Replacements in an antibody Fv against a Pseudomonadota toxin

Target, a toxin from Pseudomonadota or possibly one domain of it: MGIGLAECAEAIREGRLLDQLESTNYPGQKIAVVEHNGYAFAVPYVENDEEIFLKTAFPSRKLTRKYLRN

Starting Fv, with heavy (HC) and light (LC) chains each numbered sequentially: VH: EVQLQESGPGLAKPSQTLSLTCSVTGSSNIFFSWNWIRKFPGNKLEYMGYIRYDGNTYYNPSLKSQISITRDTSKNHYYLQLNSVTTEDTATYYCARRILLIGALDVWGTGTTVTVSS VL: DIVLTQSPASLPVSLGQRATISCRASKSLLYGGITALHWYQQKPGQPPKPLIYLVSNLESGVPARFSGSGSGTDFTLNIHPVEEEDAATYYCQHYHSRRLTFGGGTKLEIK

Co-folded model of the target and the binder:
């Protein structure tokens, strides 16, 4: 059910970035919310001045309801 | 549709500062950087540097004392300055959008040619 | 810094045949499970056009006769069958840790 780097990059360049959220559990970690095939995926990432590092992306029914309403 | 368009003087004289503009339409900034690349008459491509969506810049070490990249986020314009040019800076200059996650240049401008001669 | 060496520099090929373009890196391009190696096509008077990203993923609208493969230090762009419109210069490109490099280019010519 996860998506990989290529799918995340495609979502971003196609304007399917729905939101950016702060992580309450991991300082310095943010969450990109992207749409892929009708579902919202949470994509945790860490960013510094040189690089962006993605963590494992996962689908979220909560985020799908919030941003895509079905 | 995302579109990038370079503009510049066409001609410059040695020792002058070259100033180029990249005008961007149809693109957001988050998770992208805005990059300058030039193509020399022999068809070699040289990466010049970027400005990232958060304002961080990087310059190719070969150009570091000459180059400056800035932006006007309200206009979605990106600027290249290259100081003290010589005839070796004659090239076609491109701006390009880079996807930060994968490092690919997915949208390019049409290019603007600058000739440096006395 | 990583050097990308493309071969051949010039590649004459007959219509309908296979064109094979090589990009060799001075160091492995695998970092953190990711290989950021990309291919571009450039025709005279045009900007480079994205063809393939992350070694083997075709850009939207790119015909299936284009394919990319490779790992580590050795990468290949294949065109089969070659069509008239494929006459162009092809570049590989790598990105890692702020550094972006291009190969020297391969000019594909139709005989």
């Amino acid at each position: 059910m996860g998506i990989g780097l290529a799918e995340c990059a495609e979502a971003i360049r196609e304007g399917r970035l729905l939101d950016q959220l702060e992580s309450t559990n991991y300082p310095g970690q943010k969450i990109a919310v992207v749409e892929h095939n009708g579902y919202a995926f949470a994509v945790p990432y860490v960013e510094n001045d040189e690089e962006i590092f993605l963590k494992t992306a996962f689908p979220s029914r909560k985020l799908t309801r919030k941003y895509l309403r079905n | 549709e995302v579109q990038l368009q370079e503009s510049g003087p066409g001609l410059a004289k040695p020792s002058q500062t070259l100033s180029l503009t990249c005008s961007v339409t149809g693109s957001s900034n988050i998770f992208f950087s805005w990059n300058w690349i030039r193509k020399f008459p022999g068809n070699k491509l040289e990466y010049m540097g970027y400005i990232r969506y958060d304002g961080n810049t990087y310059y190719n070490p070969s150009l570091k004392s000459q180059i400056s990249i800035t932006r006007d986020t309200s206009k979605n314009h990106y600027y290249l300055q290259l100081n003290s040019v010589t005839t070796e800076d004659t090239a076609t200059y491109y701006c390009a959008r880079r996807i930060l996650l994968i490092g690919a240049l997915d949208v390019w401008g049409t290019g603007t040619t600058v000739t440096v001669s006395s | 810094d990583i050097v990308l060496t493309q071969s051949p520099a010039s590649l004459p090929v007959s219509l309908g045949q296979r064109a094979t373009i090589s990009c060799r890196a001075s160091k492995s391009l695998l970092y953190g499970g990711i290989t950021a190696l990309h291919w571009y096509q450039q025709k005279p008077g045009q900007p480079p056009k994205p063809l393939i990203y992350l070694v083997s993923n075709l850009e939207s609208g790119v015909p299936a006769r284009f394919s990319g493969s490779g790992s580590g230090t050795d990468f290949t762009l294949n065109i089969h069958p070659v069509e008239e419109e494929d006459a162009a210069t092809y570049y590989c490109q790598h990105y890692h840790s702020r550094r972006l490099t291009f190969g020297g280019g391969t000019k594909l010519e139709i005989k």

All structures and effects on binding described here are computed predictions, not laboratory measurements.

(1) HC I30N replaces a CDR-H1 isoleucine that rests against target Leu17 and Gln20. If it is introduced, the predicted verdict for binding is impairment. HC Asn30 hydrogen-bonds to Gln20 but leaves Leu17, and LC Arg98 loses its salt bridge to target Glu50. In this background, the new hydrogen bond apparently does not repay those losses. The starting design is retained.

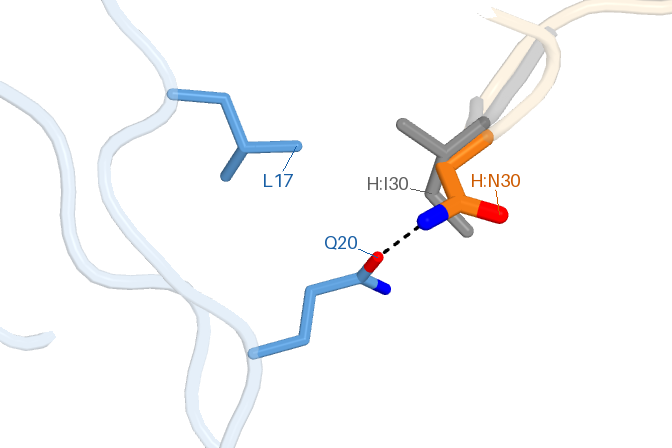
HC I30N beside target Leu17 and Gln20, with the old side chain in gray, the new one in orange and target residues in blue. These views use one predicted model apiece and draw its polar contacts as dashes; only those that persist from model to model count as bonds in the text.

(2) HC F31W/R52Y/N56Y alters CDR-H1 and CDR-H2. HC Phe31 sits among target Ile12, Leu17, Ala32, Tyr45 and Ile52. HC Arg52 forms a salt bridge with target Glu47 and hydrogen-bonds to the backbone of Asn48 and Asp49, while HC Asn56 hydrogen-bonds to Asp49. For this mutant, we would expect binding to be far weaker than that of the best design so far. The complex cannot be modelled reliably, so no new contacts can be described. Crowding and the lost positive charge are plausible causes, but the replacements cannot be judged separately. None is kept.

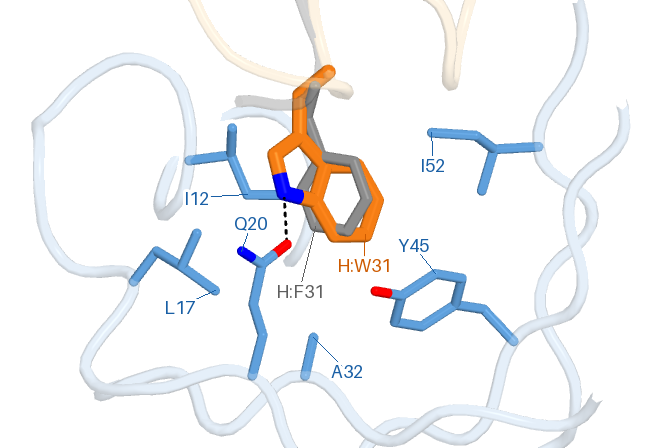
The HC F31W replacement with target Ile12, Leu17, Gln20, Ala32, Tyr45 and Ile52.

(3) HC F31T puts a small polar residue in place of the same phenylalanine, in the hydrophobic pocket around target Ile12, Tyr45 and Ile52. One would expect this mutant to bind more weakly than the best design so far. HC Thr31 reaches only Leu17 and the binder shifts, with HC Ile30 leaving target Leu17 and Gln20, and HC Leu100 and Leu101 meeting Tyr45. Threonine is probably too small to fill the pocket and anchor the loop. HC Phe31 stays.

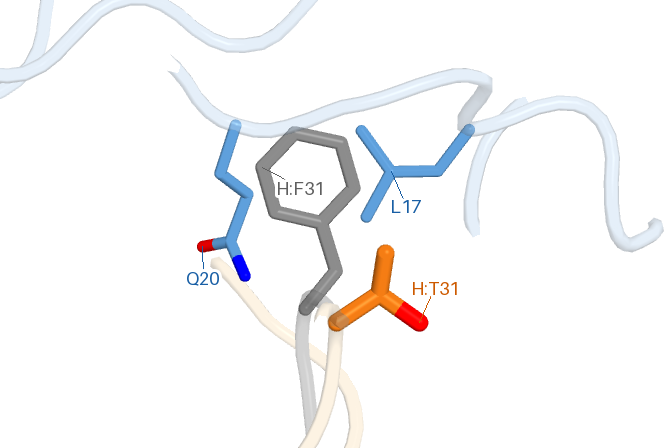
HC F31T near target Leu17 and Gln20, with the old binder laid onto the new pose.

(4) LC Y31G removes a CDR-L1 side chain that has no persistent contact with the target. With this replacement, the predicted verdict for binding is essentially no change. The glycine makes no lasting contact either, which suggests that the position contributes little in this design. The tyrosine is retained.

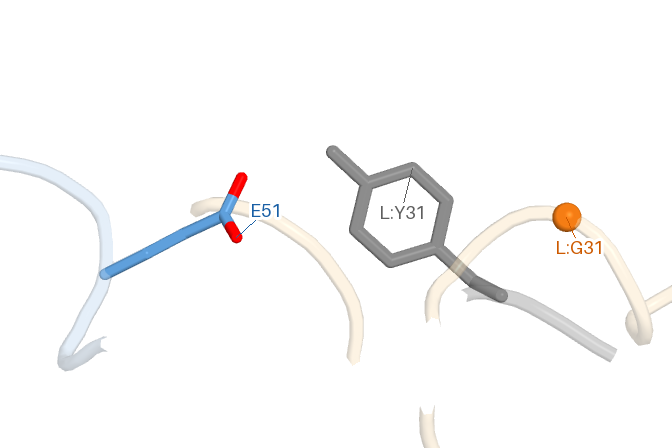
LC Y31G near target Glu51.

(5) LC I34Y replaces a CDR-L1 isoleucine that lies against Leu5 of the target helix. For this mutant, we would expect stronger binding than for the best design so far. LC Tyr34 touches the same leucine and gains no new partner, so the contacts do not explain the improvement. The mutant becomes the best design so far.

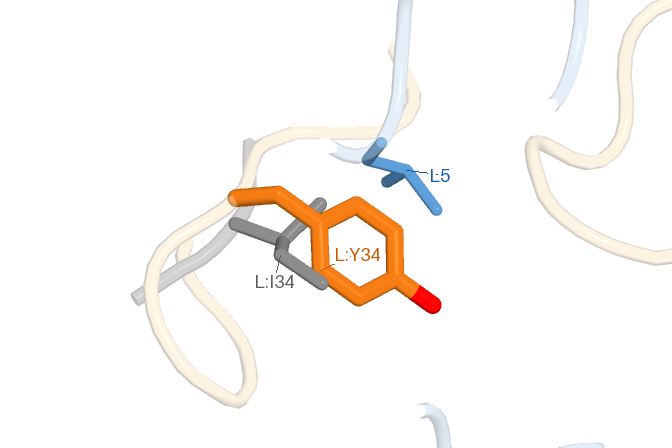
LC I34Y beside target Leu5.

(6) HC R52I/Y53A/I102T changes two loops. In CDR-H2, Arg52 engages target Glu47, Asn48 and Asp49, and Tyr53 hydrogen-bonds to Glu47. In CDR-H3, Ile102 lies against target Leu5 and Ala9. One would expect this mutant to bind much more weakly than the best design so far. HC Ile52 keeps only a contact with Asp49, HC Ala53 has no stable partner, and HC Thr102 just grazes Ala9. A salt bridge appears between HC Asp106 and target Arg13, but it probably cannot offset loosening both the acidic patch and the helix. The loss cannot be assigned to one replacement, and all are discarded.

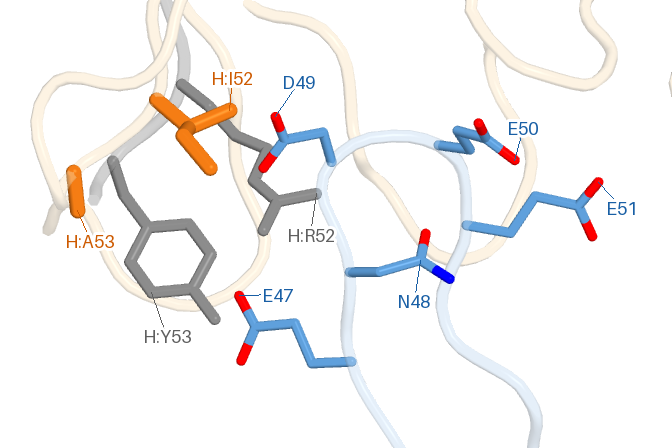
HC R52I and Y53A facing target Glu47, Asn48, Asp49, Glu50 and Glu51.

(7) LC Y34E exchanges the recently adopted tyrosine, which touches target Leu5, for an acidic residue. If it is introduced, the modelled verdict for binding is little or no change. LC Glu34 still lies against Leu5, perhaps through its methylene groups. An aromatic ring therefore seems unnecessary here, and why tyrosine improves on isoleucine remains unclear. LC Tyr34 is carried forward.

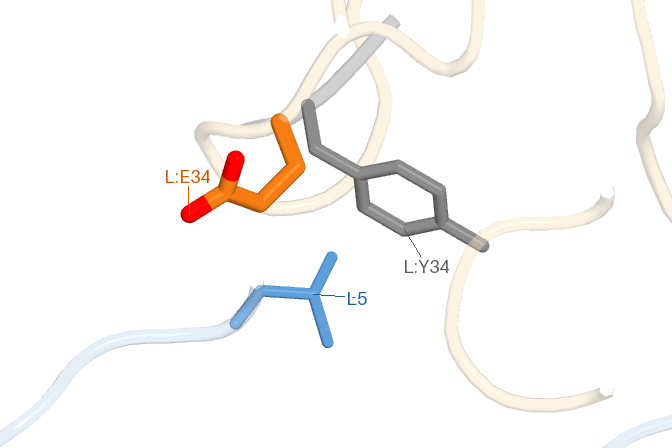
LC Y34E beside target Leu5.

(8) HC F31L/R52E is combined with LC Y53T. HC Phe31 occupies the hydrophobic pocket, HC Arg52 pairs with target Glu47, and the framework residue LC Tyr53 only brushes target Ala6, Glu10 and Arg13. For this mutant, we would expect binding to be weaker than that of the best design so far. The binder adopts a different pose, in which HC Leu31 meets target Leu17, Asp19 and Gln20, HC Glu52 forms a salt bridge with target Lys30, and LC Thr53 grazes Arg13. Reversing a charge opposite acidic residues while shrinking the pocket residue may destabilize the original pose, although the effects are not separated. The mutant is set aside.

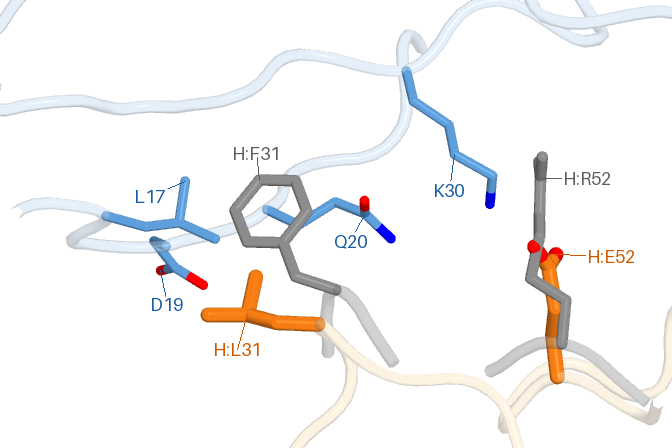
HC F31L and R52E with target Leu17, Asp19, Gln20 and Lys30, the old binder being laid onto the new pose.

(9) LC L54N replaces a CDR-L2 leucine that contacts Ala6 of the target helix. One would expect this mutant to bind less tightly than the best design so far. LC Asn54 makes no lasting contact. CDR-H3 also rearranges its contacts along the helix, with some gains but with HC Leu101 leaving target Ile12 and HC Ile102 leaving Leu5. A polar amide is probably a poor partner for this nonpolar surface, and the leucine is kept.

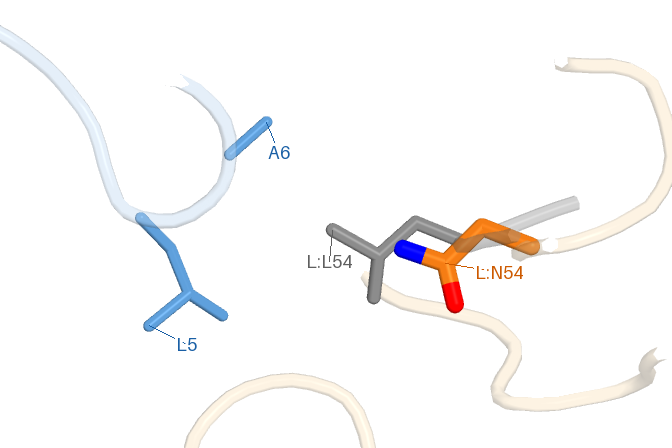
LC L54N near target Leu5 and Ala6.

(10) HC I99L substitutes an isomer for the CDR-H3 isoleucine that lies against target Ala9 and Arg13. With this replacement, the predicted verdict for binding is no appreciable change. HC Leu99 keeps both partners and adds target Ile12, while HC Ile30 loses target Leu17. Either aliphatic shape seems to suit this part of the helix. HC Ile99 remains.

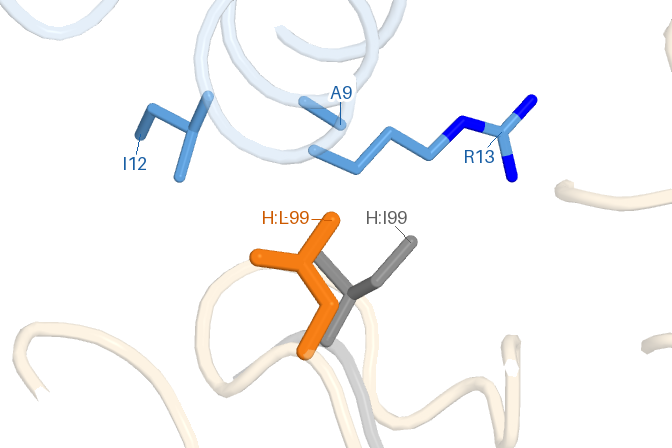
HC I99L against target Ala9, Ile12 and Arg13.

(11) HC Y53A, now on its own, truncates the CDR-H2 tyrosine that hydrogen-bonds to target Glu47. For this mutant, we would expect weaker binding than for the best design so far. HC Ala53 no longer engages the target, HC Asn56 loses its hydrogen bond to target Asp49, and HC Asn29 takes over the Leu17 contact from HC Ile30. Removing so much side chain may unsettle the neighboring loops, in addition to leaving Glu47 without a hydrogen-bond donor that it had before. The replacement is not adopted.

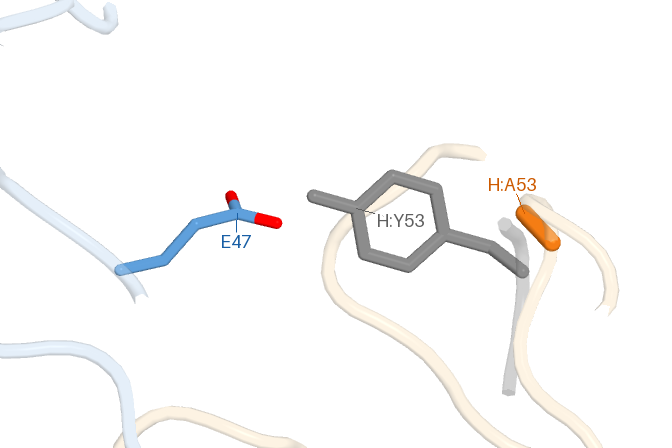
HC Y53A near target Glu47.

(12) HC L101F enlarges a CDR-H3 residue lodged between Cys8 and Ile12 of the target helix and Ile52 and Leu54 of a target strand. One would expect this mutant to bind more tightly than the best design so far. HC Phe101 contacts Cys8, Ala9, Ile12 and Leu54. HC Asp106 gains a salt bridge to target Arg13, although HC Ile102 loses Leu5. The larger, flat side chain probably fills this hydrophobic groove more completely. The mutant, which also carries LC I34Y, becomes the best design so far.

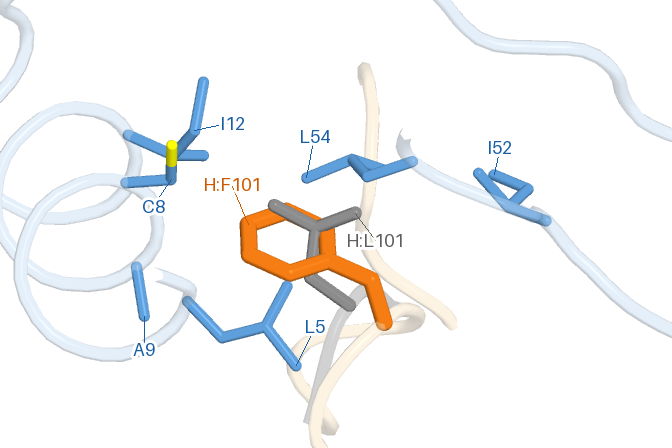
HC L101F among target Leu5, Cys8, Ala9, Ile12, Ile52 and Leu54.

(13) HC I30N/Y53I/R98L alters each heavy-chain CDR. HC Ile30 touches target Leu17 and Gln20, HC Tyr53 hydrogen-bonds to target Glu47, and HC Arg98 has no regular target partner. If these replacements are introduced together, the predicted verdict for binding is improvement. HC Asn30 hydrogen-bonds to both Gln20 and Glu47, whereas HC Ile53 and Leu98 make no persistent contact. HC Asn29 covers Leu17, LC Tyr31 gains a hydrogen bond to target Glu51, and HC Asp54 no longer sits close to the like-charged Glu47.

HC Asn30 may take over the tyrosine's role at Glu47, which could explain why I30N alone and Y53A alone each fare worse. However, the background has also changed, and no single replacement can be credited. All three enter the best design so far.

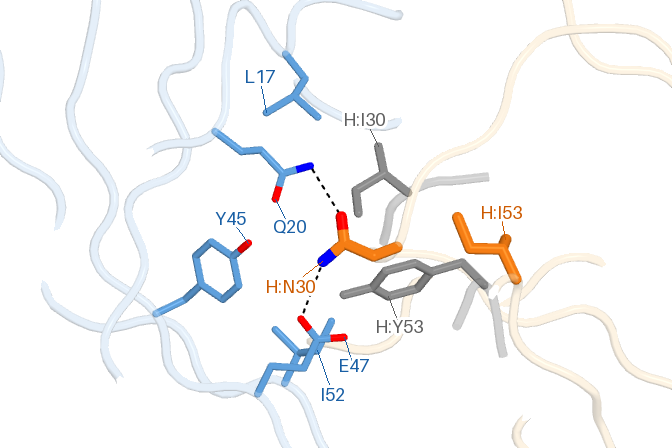
HC I30N and Y53I with target Leu17, Gln20, Tyr45, Glu47 and Ile52.

(14) LC G32Y adds a ring to CDR-L1 where glycine makes only marginal contact with target Phe53. For this mutant, we would expect binding to be on par with that of the best design so far. LC Tyr32 settles against Phe53, but LC Tyr31 no longer rests on target Glu51. The gain and the loss may cancel, and the glycine is retained.

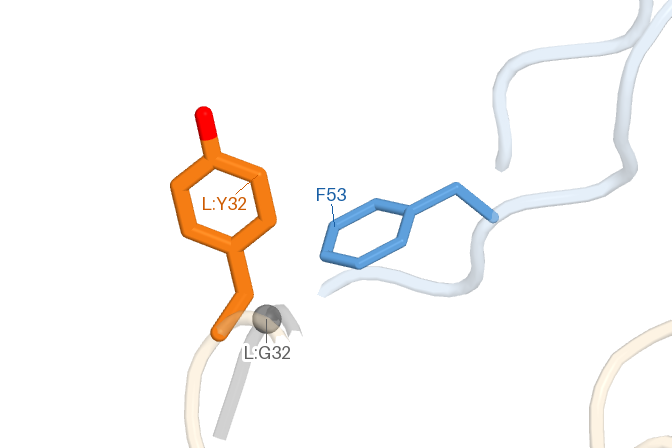
LC G32Y beside target Phe53.

(15) LC R98N replaces the CDR-L3 arginine that forms a salt bridge with Glu50 in a target loop. One would expect this mutant to bind about as tightly as the best design so far. LC Asn98 only skims Glu50, and LC Ser97 loses its hydrogen bond to that residue, while HC Tyr50 and Arg52 gain hydrogen bonds to the backbone of target Asp49. The salt bridge thus appears dispensable, perhaps because the loop finds other partners. LC Arg98 is kept.

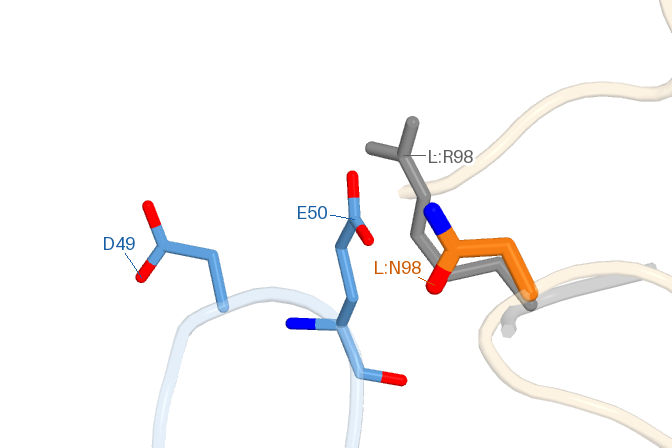
LC R98N near target Asp49 and Glu50.

The best design overall is mutant 13, which carries HC I30N/Y53I/R98L/L101F and LC I34Y. Its interface is modelled with confidence, and it is predicted to bind far better than the starting Fv.

Final sequence: VH: EVQLQESGPGLAKPSQTLSLTCSVTGSSNNFFSWNWIRKFPGNKLEYMGYIRIDGNTYYNPSLKSQISITRDTSKNHYYLQLNSVTTEDTATYYCARLILFIGALDVWGTGTTVTVSS VL: DIVLTQSPASLPVSLGQRATISCRASKSLLYGGYTALHWYQQKPGQPPKPLIYLVSNLESGVPARFSGSGSGTDFTLNIHPVEEEDAATYYCQHYHSRRLTFGGGTKLEIK

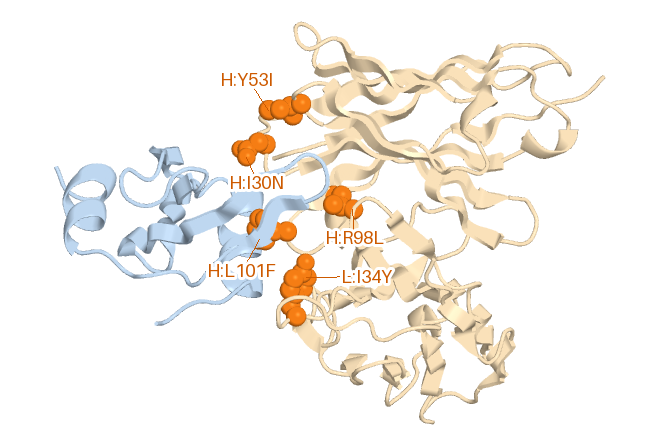
The final complex, with the target in pale blue, the binder in pale orange and side chains that differ from the start as orange spheres.

The predictions favor a binder that fills the hydrophobic surface between the target's helix and strands. Phenylalanine suits both HC 31, in the pocket around target Ile12, Leu17, Tyr45 and Ile52, and HC 101, against target Cys8, Ala9, Ile12 and Leu54. Along the helix, the predictions favor leucine over asparagine at LC 54, accept isoleucine or leucine at HC 99, and prefer tyrosine to isoleucine at LC 34, where glutamate does about as well.

At the acidic patch, the favored arrangement gives target Glu47 a positive partner, HC Arg52, and a hydrogen-bond donor, either HC Tyr53 or, within the combined replacement, HC Asn30. Every mutant lacking HC Arg52 fares worse, although each also carries other changes. Added contact with target Phe53 brings no predicted gain, and the salt bridge to target Glu50 can be spared. The predictions argue against shrinking HC Phe31, putting a polar amide opposite target Ala6, and removing a partner of Glu47 without supplying another.